Q: The target is a thioredoxin domain-containing protein from Aurunvirus: MTNSTQFKYRVVFFKQPTCVACETMKPIWVEVANKICEEYPHYNVGFGEWDVTSDDWEFCDKIECDGTPNFAVFDEEGILLGINTEGMLAAGQLKDFIITSIEK

The starting binder is a nanobody, numbered sequentially: QVQLVETGGGLVQAGGSLRLSCAASGRISRIPVMAWFRQAPGTEREFVALIYRGGRAKYADSVKGRFVISRDNDKNMAYLQMNSLKSEDTAIYYCGAEVVVTPSSDVNEDVYDYWGQGTQVTVSS

A model of the two together, with the target as the first chain:
Amino acid sequence: MTNSTQFKYRVVFFKQPTCVACETMKPIWVEVANKICEEYPHYNVGFGEWDVTSDDWEFCDKIECDGTPNFAVFDEEGILLGINTEGMLAAGQLKDFIITSIEK
Amino acid sequence: QVQLVETGGGLVQAGGSLRLSCAASGRISRIPVMAWFRQAPGTEREFVALIYRGGRAKYADSVKGRFVISRDNDKNMAYLQMNSLKSEDTAIYYCGAEVVVTPSSDVNEDVYDYWGQGTQVTVSS
Repeated sequence: MTNSTQFKYRVVFFKQPTCVACETMKPIWVEVANKICEEYPHYNVGFGEWDVTSDDWEFCDKIECDGTPNFAVFDEEGILLGINTEGMLAAGQLKDFIITSIEK
Repeated sequence: QVQLVETGGGLVQAGGSLRLSCAASGRISRIPVMAWFRQAPGTEREFVALIYRGGRAKYADSVKGRFVISRDNDKNMAYLQMNSLKSEDTAIYYCGAEVVVTPSSDVNEDVYDYWGQGTQVTVSS
């Protein structure tokens, strides 16, 4: 069975097991995901996490992700719309990054 | 749309060197992966080298130590410096670009979205 569910946009949270800031970021990530689903349901945004050690940072090398936490936004086809390498973000900052990346 | 144009192919003596260039143009200014593959008559297209936008490179075992891939992200260029060329390096060399980002292995030709027309490299003994 193919997965036919399509998100218009996908946001990736880049993390790794040894990243203390990533642990702190998790509740913020969940909060922002919920807010975006409530406020922008028509964007149909998918939220996923990527352990950068799982592929020895190769996915990160493609998009210039340089640490954890980092965040990226992709369109439906997999084209990169935005990358944020600032590290920890407040909920408003993460939400603004995601929406700005989509609406550019 | 991304368009890829290879240049720099030609005839060269065994032991010699050649530098291939791949120029990318079009609406995509960011190209996650650029790669070189080659195909000799009667064979399947084979991986030669790739370079991620972040600068990490990978090579086929048959070219390690002899070929060097590099890229200029500001110019959307990739380069393949081929040294110590052997007759078995004779092939059409193709530049590929991955613009749809996947976590899949990039030594597989199927992950590349765009290809150039190829440039012939012929190594004579």

All structures and binding effects here come from computation, not measurement.

I only have budget for variants that improve binding. Does the binder edit G54K qualify?

A: It doesn't; predicted binding goes down. G54 in CDR2 makes a backbone hydrogen bond with target D61, and lysine leaves the complex without a reliable pose. This close approach may favor glycine's small size.

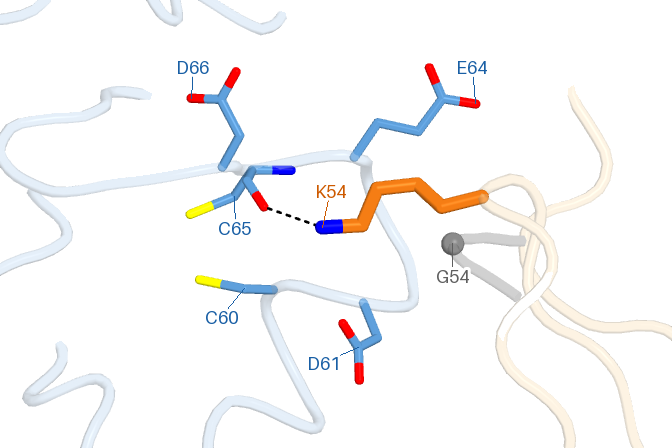
G54K near target D61, E64 and D66, with the old side chain gray, the new one orange and target residues blue. In every panel, a dashed line is a polar contact in that particular model; the description keeps to bonds found in a majority of the models.

Q: How does binding shift with V101W and P103Y together?

A: It is predicted to shift sharply downward. In CDR3, V101 nestles among target F59, K62, I63 and F74, while P103 rests on target W50. No dependable pose emerges. The larger rings may not fit, but this trial cannot separate them.

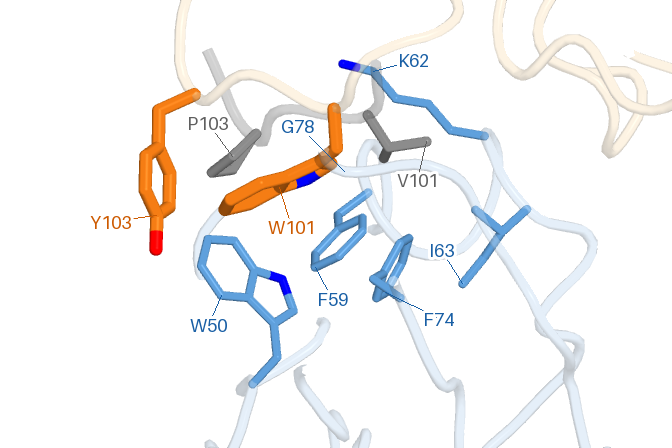
V101W and P103Y with target W50, F59, K62, I63 and F74.

Q: If P103Y were the only difference from the running best, would binding remain the same?

A: Yes, it is expected to stay about the same. Tyrosine loses proline's contact with target W50 and finds no lasting partner. That tolerance points to V101W as the likely problem in the previous trial.

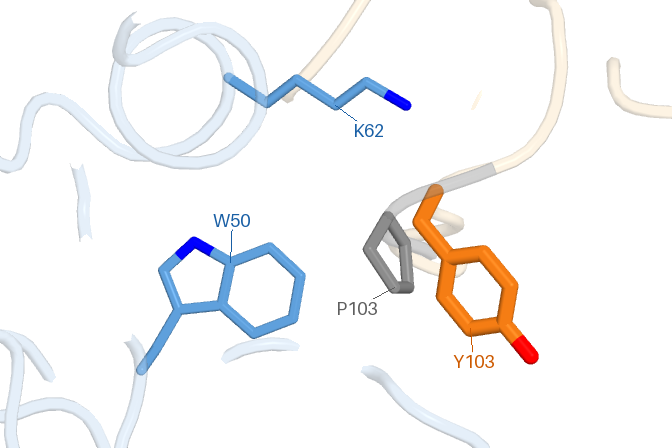
P103Y with target W50 and K62.

Q: What does K58G do to recognition of the target?

A: Predicted recognition suffers badly. Binder K58 in CDR2 forms a salt bridge with target E58. Glycine cannot, and the pose becomes uncertain, suggesting that this charge pair helps anchor the binder.

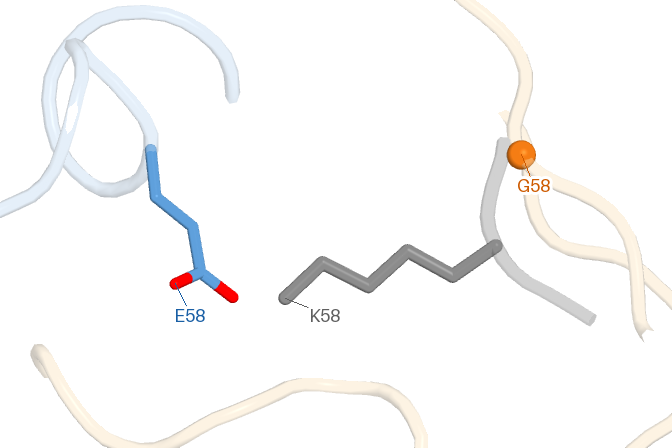
K58G with target E58.

Q: Does R53F with S104L help or hurt?

A: It hurts in the prediction. R53 in CDR2 lies against target E64 and forms a salt bridge with it, while S104 in CDR3 only grazes target K62. The variant has no reliable pose. Losing the charge is a plausible cause, but neither edit is isolated.

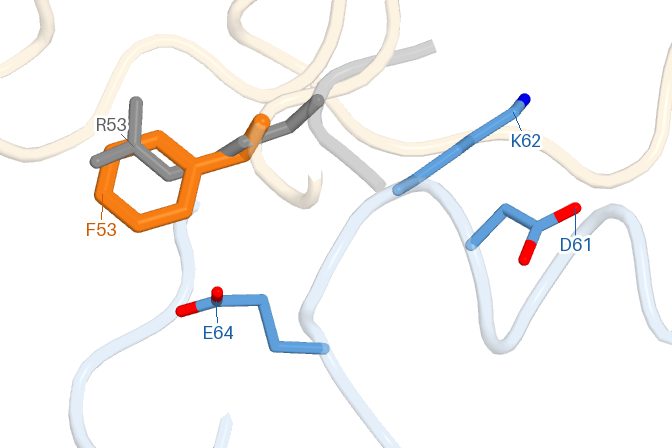
R53F with target D61, K62 and E64.

Q: Say whether P32W with K58Y raises binding.

A: It doesn't; it greatly lowers predicted binding, with no clear pose. P32 in CDR1 sits against target K62, where tryptophan may be too bulky, and tyrosine cannot replace the salt bridge to target E58. Either could be responsible.

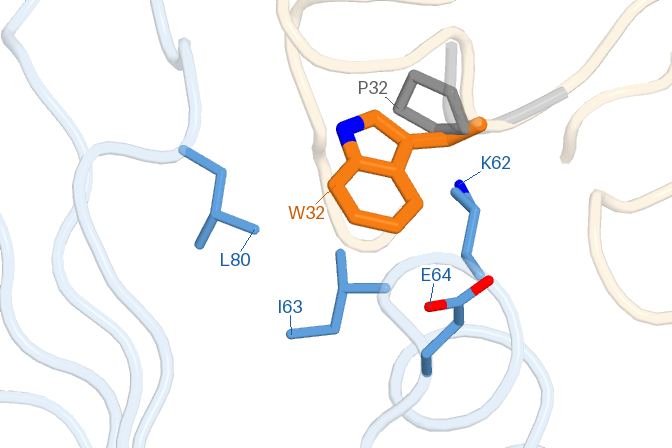
P32W with target K62, I63, E64 and L80.

Q: Does R30Y qualify as an improvement?

A: It qualifies; predicted binding goes up. R30 in CDR1 hydrogen-bonds to the backbone of target I63, pairs with target E64 and touches target L80. Tyrosine gives up the salt bridge, keeps the other contacts and adds packing against I63. A ring seems to suit this hydrophobic patch, and R30Y enters the running best.

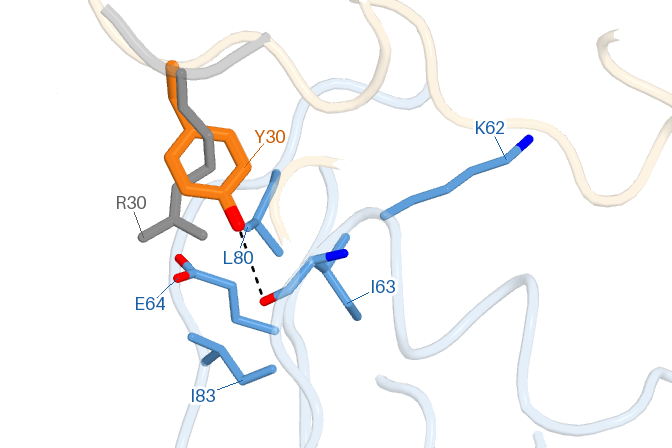
R30Y with target I63, E64 and L80.

Q: How does binding shift, if at all, with R56H?

A: It shifts downward in the model. R56 in CDR2 forms salt bridges with target D56 and D61, hydrogen-bonds to D56's backbone and lies against target E58 and D61. Histidine makes only a hydrogen bond from its backbone to D61. It is shorter and mostly neutral, probably a poor match for this acidic cluster.

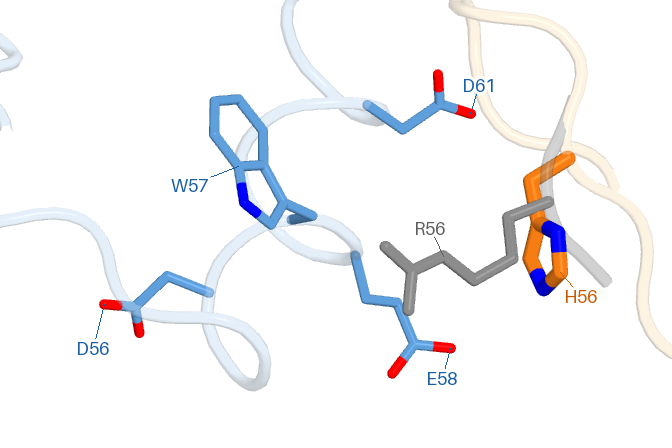
R56H with target D56, E58 and D61.

Q: If Y30K and V100Y were the only differences, would binding remain the same?

A: No, it is predicted to decrease. Lysine trades tyrosine's contacts with target I63 and L80 for a salt bridge with target E64. In CDR3, position 100 moves from target G78 to E77 and I79. Binder G54 also loses its hydrogen bond, despite added contacts elsewhere with target K62. Losing Y30 may matter, but the edits are not separated.

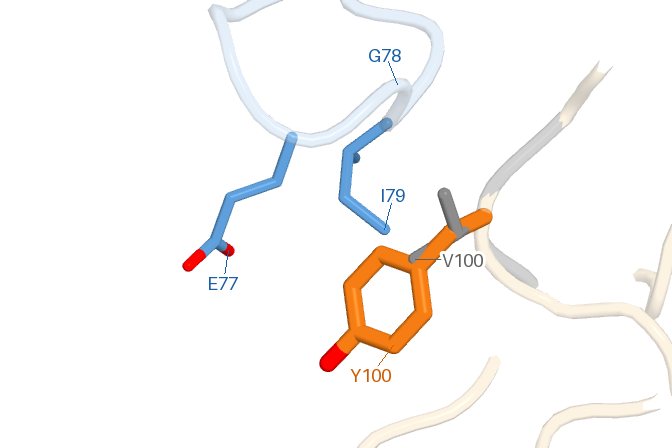
V100Y with target E77, G78 and I79.

Q: How does P32W alone affect recognition?

A: Computed recognition suffers greatly. Proline's contact with target K62 gives way to an uncertain pose, even with binder K58 intact. Tryptophan is probably too large here.

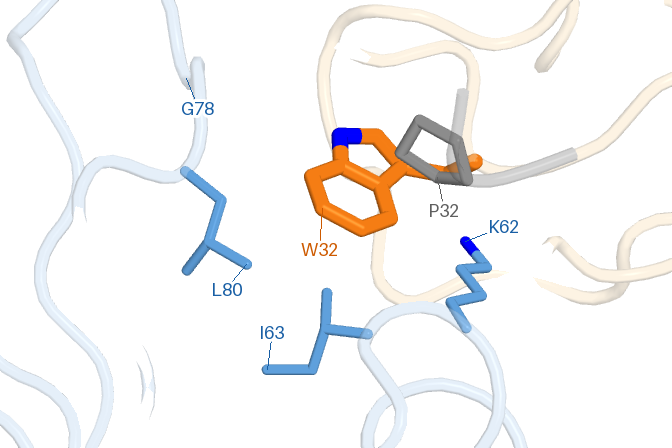
P32W with target K62, I63 and L80.

Q: Does P32L with Y52L help or hurt?

A: Neither, by prediction. Position 32 switches from target K62 to L80, and binder Y30 moves from target I63 to L81 and G82. In CDR2, L52 keeps tyrosine's packing on target D61 and K62 but loses its hydrogen bond and packing with target E58. A gain and a loss may cancel.

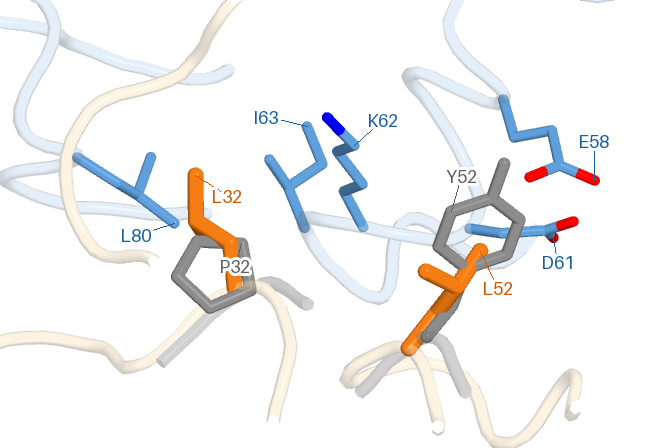
Y52L and P32L with target E58, D61, K62 and L80.

Q: Say whether P32L alone raises binding.

A: It does, in the model. Leucine keeps the contact with target K62 and also reaches target L80, apparently filling space without tryptophan's bulk. Binder Y30 again moves to target L81 and G82, and binder R56 loses its salt bridge with target D56. P32L joins R30Y in the running best. By comparison, Y52L probably offset this gain in the previous trial.

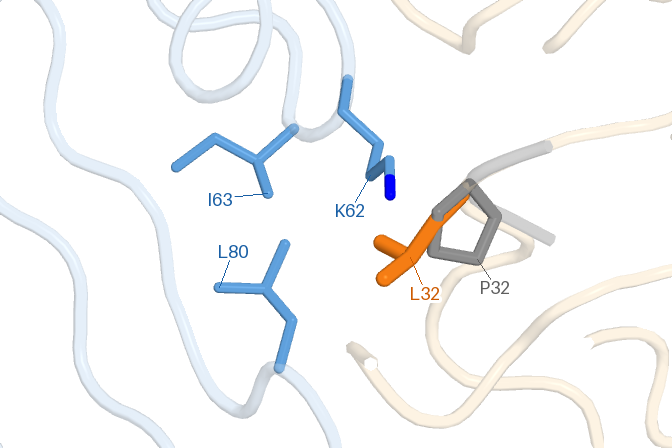
P32L with target K62, I63 and L80.

Q: Does V100T earn a place in my budget?

A: It doesn't; predicted binding is about flat. Threonine, similar to valine in size but polar, touches target E77 and I79 instead of G78. Binder R56 gains a salt bridge with target E58, with no evident net benefit.

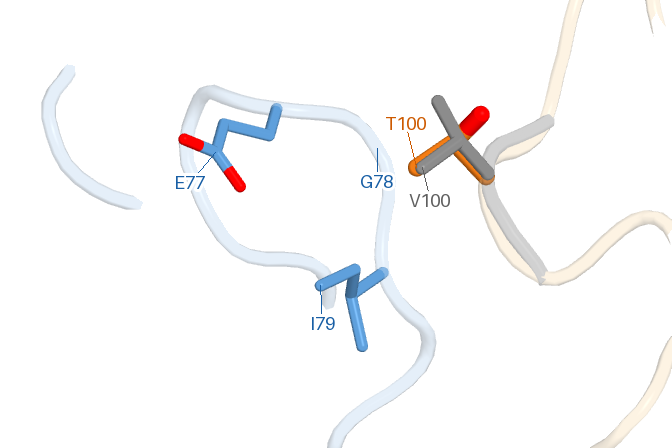
V100T with target E77, G78 and I79.

Q: Which way does binding shift with G54P and D106P?

A: Downward, in the prediction. P54 touches target D61 and E64 but loses glycine's backbone hydrogen bond, and binder Y52, R53 and R56 each lose some packing. In CDR3, D106 sits near the like-charged target E58 but forms a salt bridge with target K62, which proline merely touches. Either edit could explain the drop.

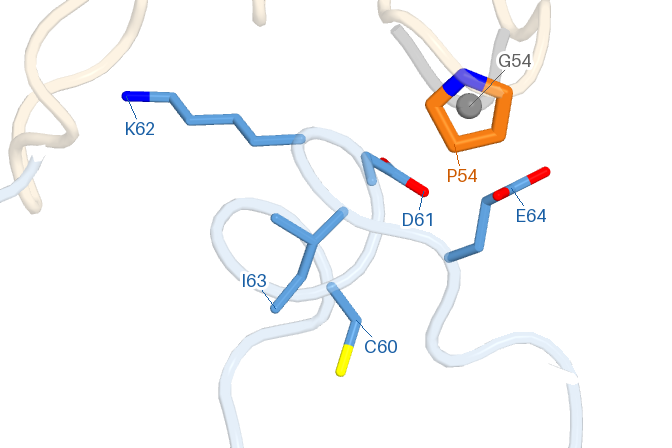
G54P with target D61, K62 and E64.

Q: If G54K were the only change to the present running best, would binding remain the same?

A: No, it is expected to decrease, as it did earlier. This time lysine keeps the backbone hydrogen bond with target D61, lies against target D61 and E64, and forms a salt bridge with target D66. These contacts don't explain the loss; glycine may simply suit the loop's shape.

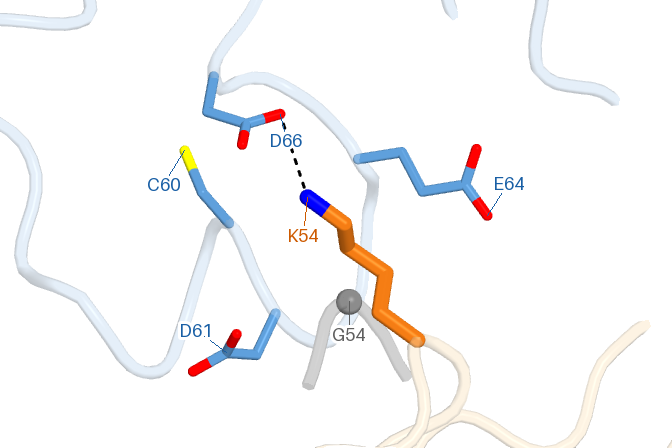
G54K with target D61, E64 and D66.

Q: What do V100T and P103Y together do to recognition?

A: Predicted recognition improves. T100 keeps valine's contact with target G78 and adds I79. P103 has no steady partner in the running best, whereas tyrosine reaches target M1. Binder Y30 loses its contact with target L81. Each edit alone was about neutral, P103Y on an earlier design, so neither takes sole credit. Both are carried forward.

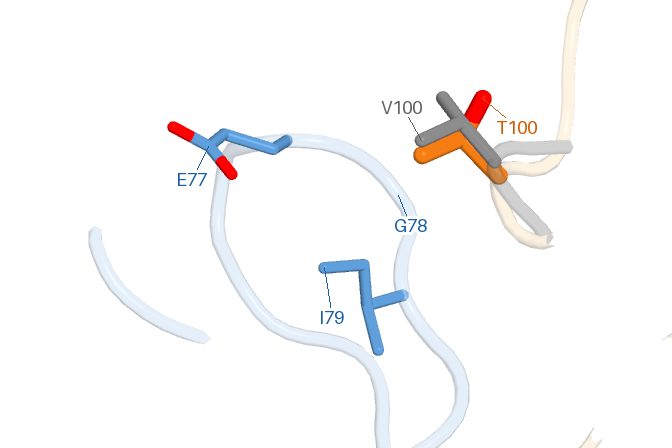
V100T with target E77, G78 and I79.

Q: Which design is best overall?

A: The one carrying R30Y, P32L, V100T and P103Y. It is predicted to bind far better than the start, with a confidently modelled interface: QVQLVETGGGLVQAGGSLRLSCAASGRISYILVMAWFRQAPGTEREFVALIYRGGRAKYADSVKGRFVISRDNDKNMAYLQMNSLKSEDTAIYYCGAEVTVTYSSDVNEDVYDYWGQGTQVTVSS

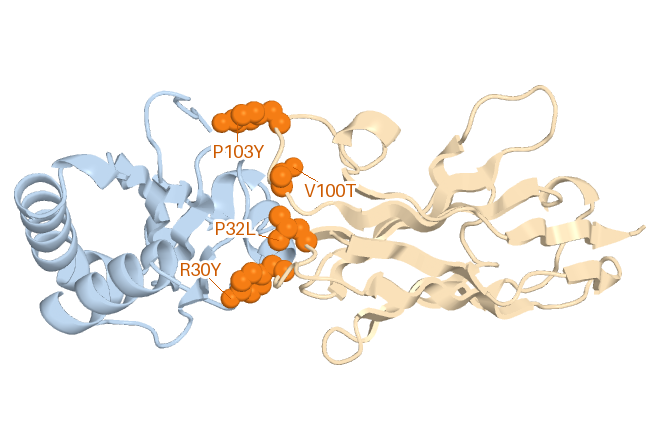
The whole final complex, with the target pale blue, the binder pale orange and side chains that differ from the start as orange spheres.

Q: What does this target want from a binder?

A: The predictions favor charged and polar groups in CDR2, facing the target's acidic residues. Binder R53 pairs with target E64, R56 with E58 and D61, and K58 with E58. Binder Y52 adds a hydrogen bond to target E58, and glycine at 54 allows a close backbone approach to target D61. Target K62 is met by the acidic binder residues E98 and D106, and by packing from L32, V33 and Y52.

Around target I63, L80 and I83, the predictions favor hydrophobic packing from CDR1, with an aromatic ring at 30 and a medium aliphatic side chain at 32. In CDR3, they favor compact V101 against target F59 and F74, with T100 and Y103 helping as a pair.

They argue against tryptophan at 32 and probably 101, lysine and possibly proline at 54, and removing the positive charge at 56, 58 and perhaps 53. An extra salt bridge is no guarantee of better predicted binding.